# Side-chain edits to a minibinder against a DUF551 protein

A binder to the DUF551 domain-containing protein from Enterobacterales faces a largely helical site where aromatic rings lie beside charged and polar groups. The chemical problem is to cover such a surface while compensating for the water displaced from it. Every effect described here comes from scoring a predicted interface, so structures and outcomes are computed, not measured.

Target sequence: MDKLRADFEDAWVADNSSTPEEAYIRREALKKIWHINENGEGSYFDSFVMWAWKWWQASRASIVVELPEPHAHLIWIQAGHAPDDYWDDMEISRSEEDKCCDGSDRYEAYAKWQVEELFRSIGLSIKGE

Starting 63-residue minibinder: NRLKELLEQLPKLIIMLARLMAKMEDDDDDDGDDLDDFIRTNAESAYNFLSKQYARLAAAKKR

The two are predicted to dock like this:
């Protein structure tokens, strides 16, 4: 069972069940009406469940996030004195031309609040807020 | 954006379900058909599920 279907069935059962016994019955009912047509497309043999399923698919397919500008850029630097006292450290990059000590490109860094705002902008709640 | 469009579409779907459930009650001859009970139950469940999803999305957007 793919993740999209599993998440839908979990949400459907959670919203419509008051007891574990009800949840089991409803989950089994969804399994019985699931089918895959000759094109490989899955759906449910009930119009109302099918409508909810189609909305679920459309809502998840339409989620588009726009990343904010990075809060900072980071690079790995050689912090010790080779060969006797060598280790890597992280520093804030001050130039687009900066490279990590191994020659790789700078890392884009985001603050926690930027990530939280991004999730809220698409209508998702953050567990534990 | 696409999430805003889905939030606008969801109330229309909920209203359509409510109208269908009301129409089924008006056409019901009260003969106790198990098929009619099954269809009515799934319509109520879909209405409940979508209404809760709408409330969650609306609340998350305002935060």
């Amino acid at each position: 069972m793919d993740k999209l279907r599993a998440d839908f069935e979990d949400a459907w059962v959670a919203d419509n069940s008051s007891t574990p016994e009800e949840a089991y019955i409803r989950r089994e009912a969804l399994k019985k009406i699931w089918h895959i047509n000759e094109n490989g497309e899955g759906s449910y043999f009930d119009s109302f469940v099918m409508w909810a399923w189609k909305w679920w698919q459309a809502s998840r397919a339409s989620i588009v996030v726009e990343l904010p500008e990075p809060h900072a850029h980071l690079i790995w630097i050689q912090a010790g004195h080779a060969p006797d006292d060598y280790w890597d450290d992280m520093e804030i990059s001050r130039s687009e031309e900066d490279k990590c000590c191994d020659g790789s490109d700078r890392y884009e860094a985001y603050a926690k609040w930027q990530v939280e705002e991004l999730f809220r902008s698409i209508g998702l709640s953050i567990k534990g807020e | 954006n696409r999430l805003k469009e889905l939030l606008e579409q969801l109330p229309k779907l909920i209203i359509m379900l409510a109208r269908l459930m009301a129409k089924m009650e008006d056409d019901d001859d009260d003969d106790g058909d198990d098929l009619d009970d099954f269809i009515r139950t799934n319509a109520e469940s879909a209405y409940n599920f979508l209404s809760k999803q709408y409330a969650r999305l609306a609340a998350a957007k305002k935060r």

Each mutant is made from the best design so far, and only improvements are carried forward.

## 1. L57Q and R63M

Binder Leu57, in helix 2, rests on target Trp55, while the terminal Arg63 has no steady partner. Together, L57Q and R63M likely disfavor complex formation. The mutant cannot be placed reliably on the target. Loss of a nonpolar contact at position 57 is a plausible cause, but the two edits are not separated.

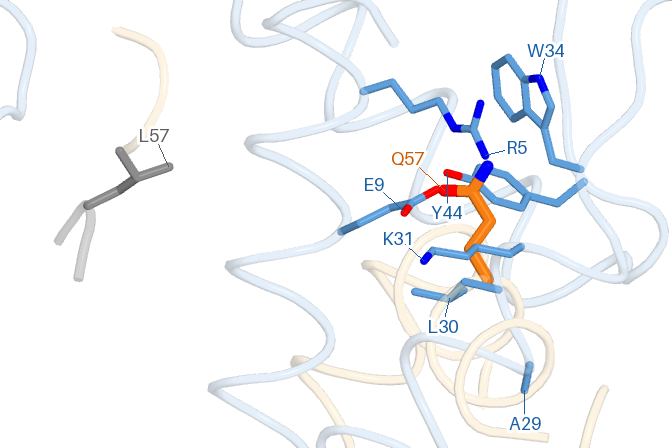
L57Q laid onto the earlier design's pose, with target residues including Arg5, Glu9, Trp34 and Tyr44 (old side chain gray, new one orange, target residues blue). Throughout, dashed lines are the polar contacts of just the one model drawn; the discussion ignores those that don't recur across predictions.

## 2. A60R

Binder Ala60, late in helix 2, grazes target Gly123 and Leu124. Applied to the best design so far, A60R is predicted to be binding-neutral. The arginine finds no lasting partner, which may explain the lack of effect.

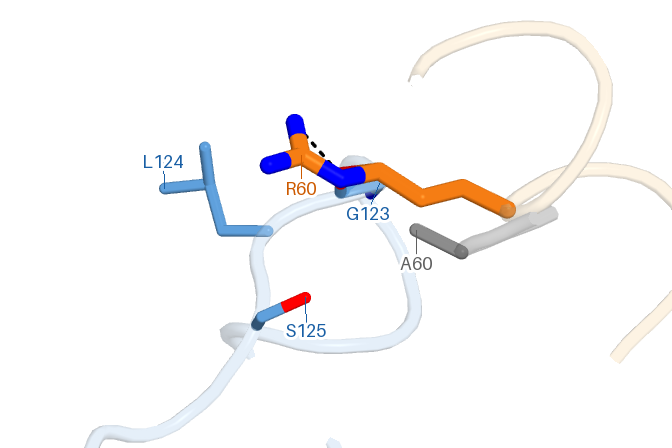
A60R with target Gly123, Leu124 and Ser125.

## 3. A46D and R63W

Binder Ala46, in helix 2, sits against target Trp12 and Phe48; the binder's Arg63 makes no stable contact. In mutant A46D/R63W, predicted target binding is diminished. No dependable pose emerges. Burying a carboxylate between aromatic rings is probably costly, although R63W may contribute.

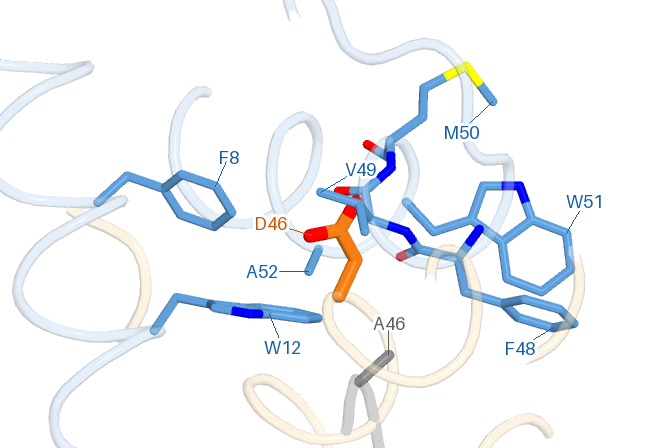
A46D laid onto the earlier design's pose, with target residues including Trp12, Phe48 and Val49.

## 4. F49L

Binder Phe49, in helix 2, occupies a pocket lined by target Phe8, Ala11, Trp12, Asp15, Ala52 and Trp56. Against the target, the F49L mutant is predicted to perform worse than the best design so far. Its placement is uncertain; the smaller leucine presumably underfills the pocket.

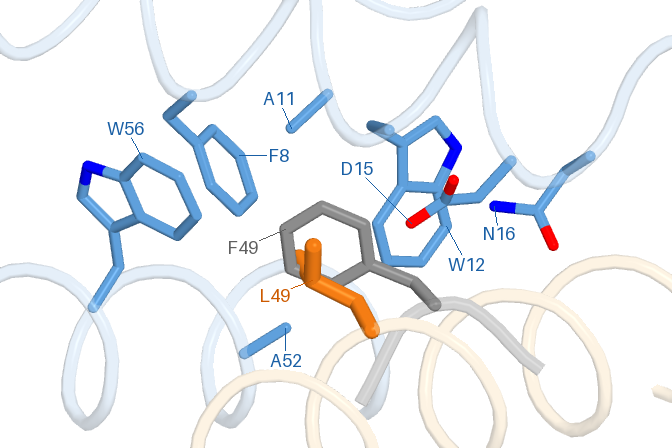
F49L with target residues including Phe8, Trp12, Ala52 and Trp56.

## 5. F49W

Here F49W is examined, replacing the same pocket-bound phenylalanine. Modelled binding to the target is diminished by it. The pose is again unresolved. With both a smaller and a larger side chain disfavored, the pocket appears to select for shape as well as hydrophobicity.

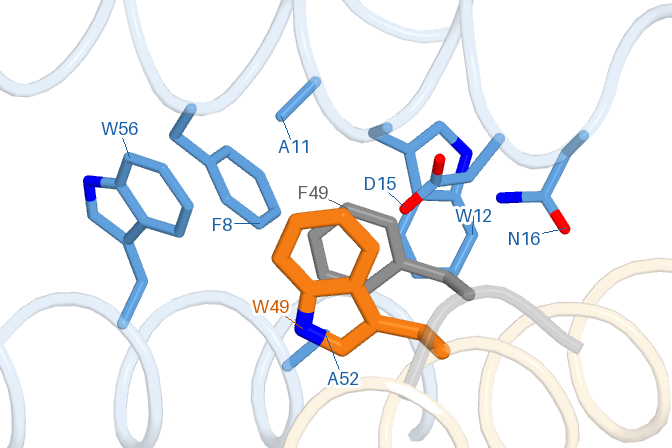
F49W with target residues including Phe8, Trp12, Ala52 and Trp56.

## 6. R56S

Binder Arg56, in helix 2, forms a salt bridge with target Asp15. Relative to the best design so far, R56S seems to disfavor complex formation in the prediction. No trustworthy arrangement results, probably because serine has neither the charge nor the reach to pair with the aspartate.

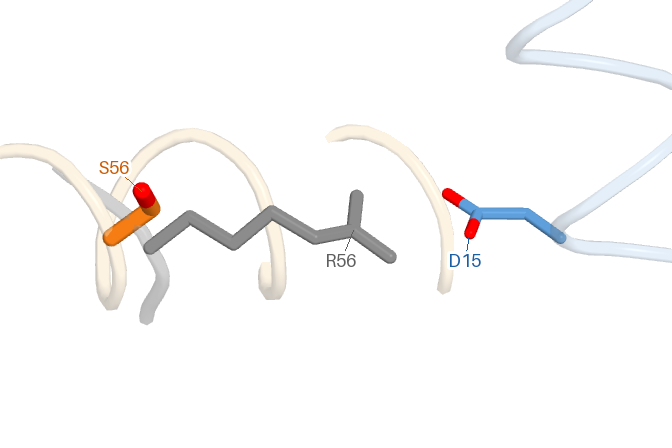
R56S with target Asp15.

## 7. S45M

Binder Ser45, in helix 2, touches target Trp12, hydrogen-bonds to target Arg26 and uses its backbone to bond to target Asn16. S45M likely leaves complex formation about unaffected. Methionine lies against the same residues without those bonds, suggesting an even trade of polar contact for packing.

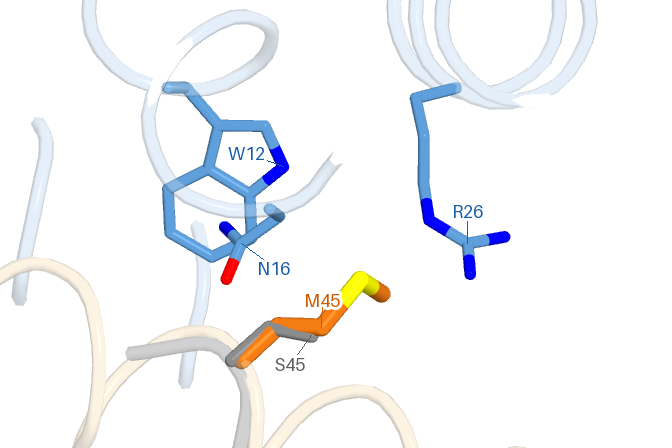
S45M with target Trp12, Asn16 and Arg26.

## 8. I39S and Q53L

In binder helix 2, Ile39 contacts target Phe48, while Gln53 hydrogen-bonds to target Asp15 and leans on target Trp55. Applied to the best design so far, I39S with Q53L is predicted to favor binding, and both edits are carried forward.

Ser39 only brushes target Phe48, whereas Leu53 settles against target Trp56 and Ser59. Binder Leu57 shifts from target Trp55 to Ser59, and binder Leu6 and Gln9 gain contact with that tryptophan. Better nonpolar packing around position 53 is a reasonable explanation, but neither edit is tested alone.

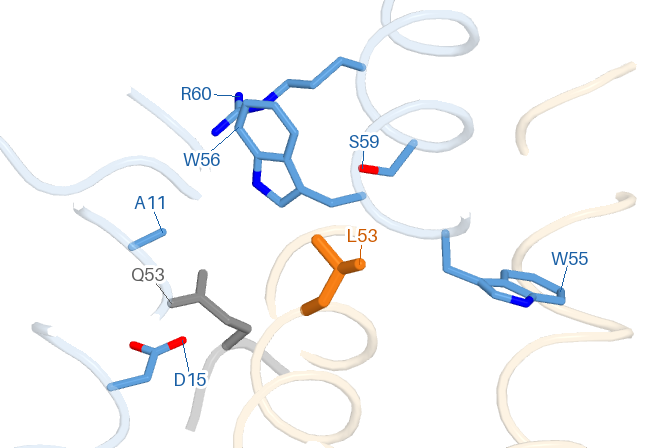
Q53L with target residues including Asp15, Trp55, Trp56 and Ser59.

## 9. G32A

Binder Gly32 lies in the loop between the helices and has no persistent target contact. In mutant G32A, predicted target binding is roughly preserved. Alanine also stays clear of the target, so its methyl group probably matters little.

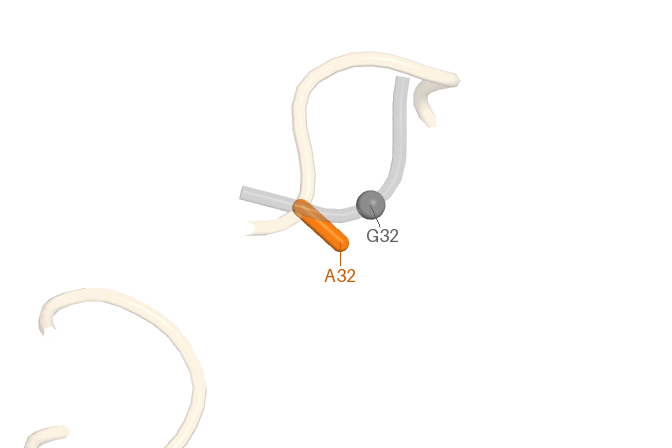
G32A with the old binder laid onto the new pose and no target residue near enough to draw.

## 10. R56S

Binder Arg56 still pairs with target Asp15 in the I39S/Q53L background. Against the target, the R56S mutant is expected to perform worse than the best design so far. Once more the complex is poorly defined, which supports a role for the salt bridge in both backgrounds.

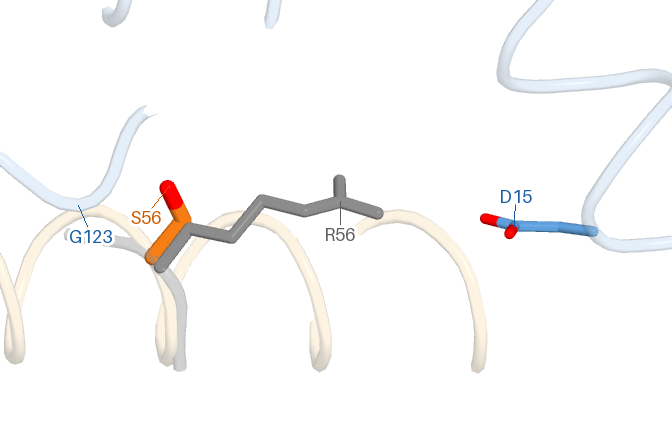
R56S with target Asp15 and Gly123.

## 11. L10E

Here L10E is examined, at a binder helix 1 leucine that lies against target Trp55. Predicted binding to the target is greatly diminished by it. The mutant adopts no reliable pose. Glutamate probably removes hydrophobic cover from the indole and would have to shed water to sit there.

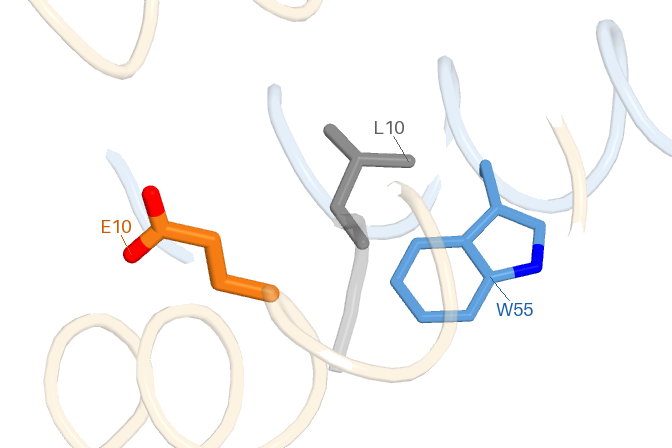
L10E laid onto the earlier design's pose, with target Trp55.

## 12. L13F

Binder Leu13, in helix 1, contacts target Trp51 and Trp55. Relative to the best design so far, L13F is predicted to strongly favor complex formation, and it is carried forward.

Phenylalanine meets the same tryptophans, while binder Met16 and Leu17 lose contact with target Trp51. The contacts alone do not explain so large a gain; a broad, rigid ring may simply fit the indoles better.

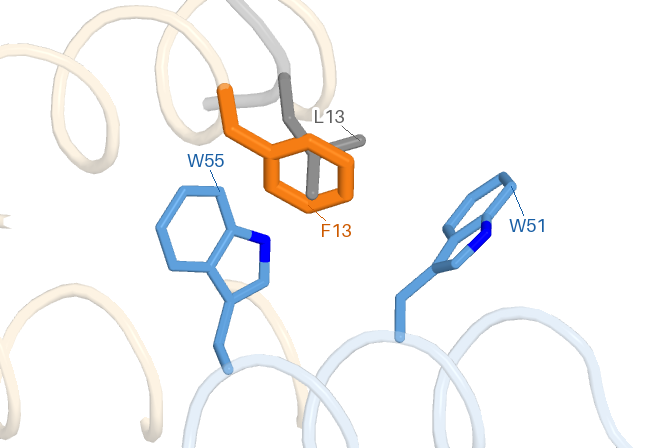
L13F with target Trp51 and Trp55.

## 13. S45M

Binder Ser45 now rests on target Trp12 and Asn16 and retains its hydrogen bonds to target Asn16 and Arg26. S45M again likely leaves complex formation essentially unaffected. Methionine touches each of these residues and keeps the backbone bond to Asn16, so added packing may offset the lost bond to Arg26.

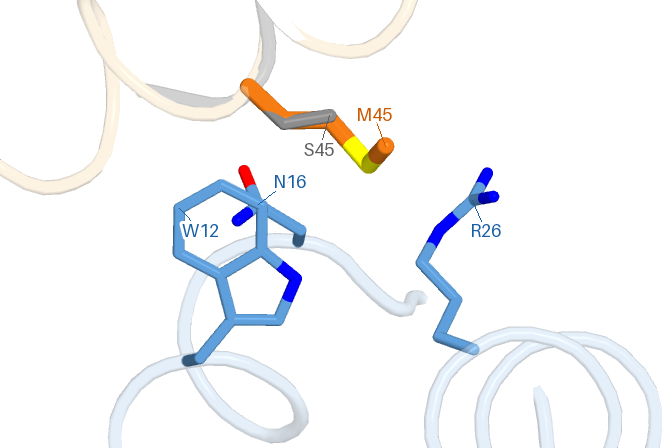
S45M with target Trp12, Asn16 and Arg26.

## 14. L10F and N48L

Binder Leu10 contacts target Trp55, and binder Asn48, in helix 2, hydrogen-bonds to target Asn16 and the backbone of target Asp15. Applied to the best design so far, L10F with N48L disfavors modelled binding.

Phe10 keeps the tryptophan contact, but Leu48 only skims the asparagine's former partners. Binder Ser45 loses its hydrogen bonds to target Asn16 and Arg26, and binder Asn42 leaves target Phe48, although binder Phe38 reaches target Ile25. The disrupted polar network may be responsible, but a cost from L10F cannot be excluded.

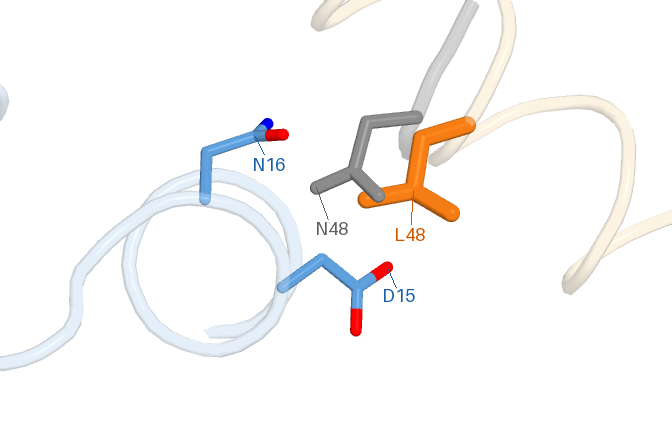
N48L with target Asp15 and Asn16.

## 15. N42D

Binder Asn42, in helix 2, hydrogen-bonds to target Asp46 and also touches target Phe48 and Val49. In mutant N42D, computed target binding is diminished. The new aspartate stays against Asp46 and Phe48 but lacks the hydrogen bond. Replacing a donor with a like charge probably turns attraction into repulsion.

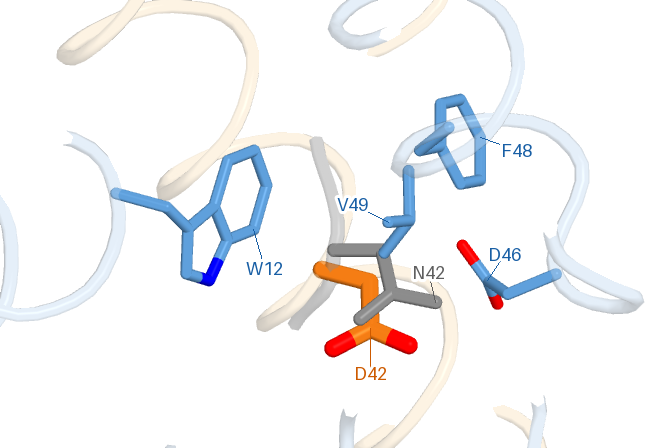
N42D with target Trp12, Asp46, Phe48 and Val49.

## 16. L20F and L50A

Binder Leu20, in helix 1, contacts target Phe48 and Trp51; binder Leu50, in helix 2, covers target Ala52 and Trp55. Against the target, the L20F/L50A mutant is predicted to perform far worse than the best design so far.

Phe20 retains only target Phe48, Ala50 has no steady partner, and binder Met24 loses its contact with Phe48. A cavity at position 50, crowding at position 20, or both could account for the loss.

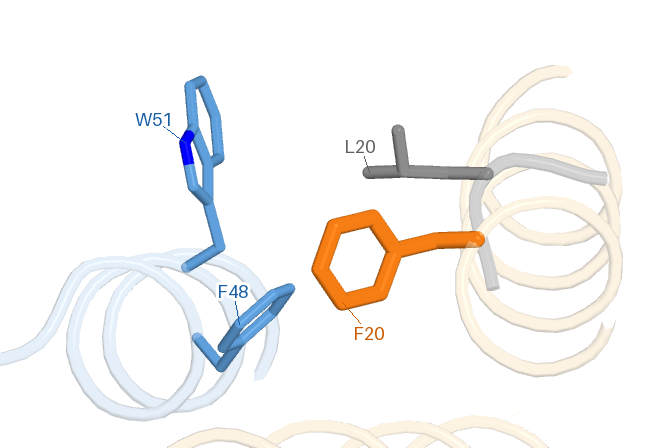
L20F with target Phe48 and Trp51.

## 17. A60R

Here A60R is examined in a background where binder Ala60 lightly touches target Leu124. Predicted binding to the target is essentially unaffected by it. Arginine now hydrogen-bonds to target Ser62, but a bond at the rim may offer little over hydration.

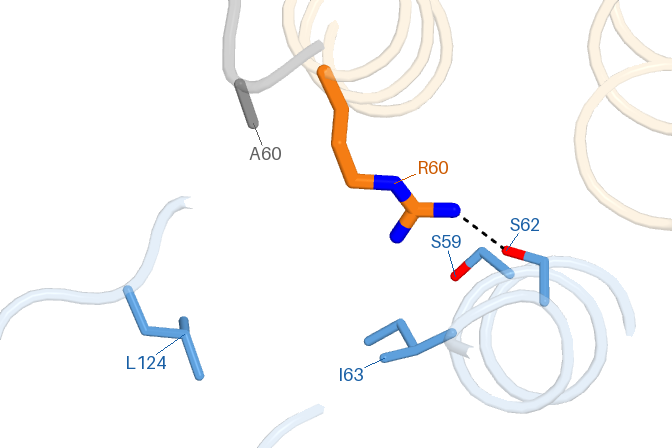
A60R with target Ser59, Ser62, Ile63 and Leu124.

## The resulting design and the target's preferences

The overall best design carries L13F, I39S and Q53L. Its interface is confidently modelled, and its predicted binding is far better than that of the start.

Final sequence: NRLKELLEQLPKFIIMLARLMAKMEDDDDDDGDDLDDFSRTNAESAYNFLSKLYARLAAAKKR

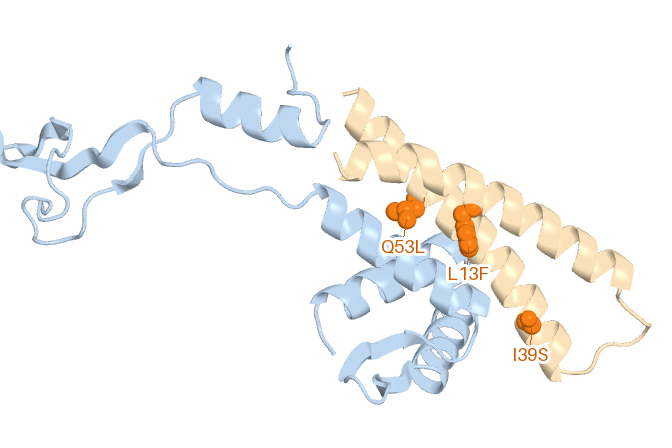
The final complex, with the target pale blue, the binder pale orange and the side chains changed by L13F, I39S and Q53L as orange spheres.

The predictions favor nonpolar cover for the target's aromatic residues. On binder helix 1, this means phenylalanine at position 13 against target Trp51 and Trp55, with leucine at 10. On helix 2, it means phenylalanine rather than leucine or tryptophan at 49. Paired edits give less direct support to alanine at 46 and leucines at 20, 50, 53 and 57.

Around this core, the predictions favor matched polar partners: binder Arg56 for target Asp15, binder Asn42 for target Asp46 and, less certainly, binder Asn48 for target Asp15 and Asn16. Binder positions 32, 45 and 60 tolerate the edits tried without benefit. The changes to avoid, by these predictions, are resizing the side chain at 49, removing the salt bridge, and placing a carboxylate against the aromatic surface or beside target Asp46.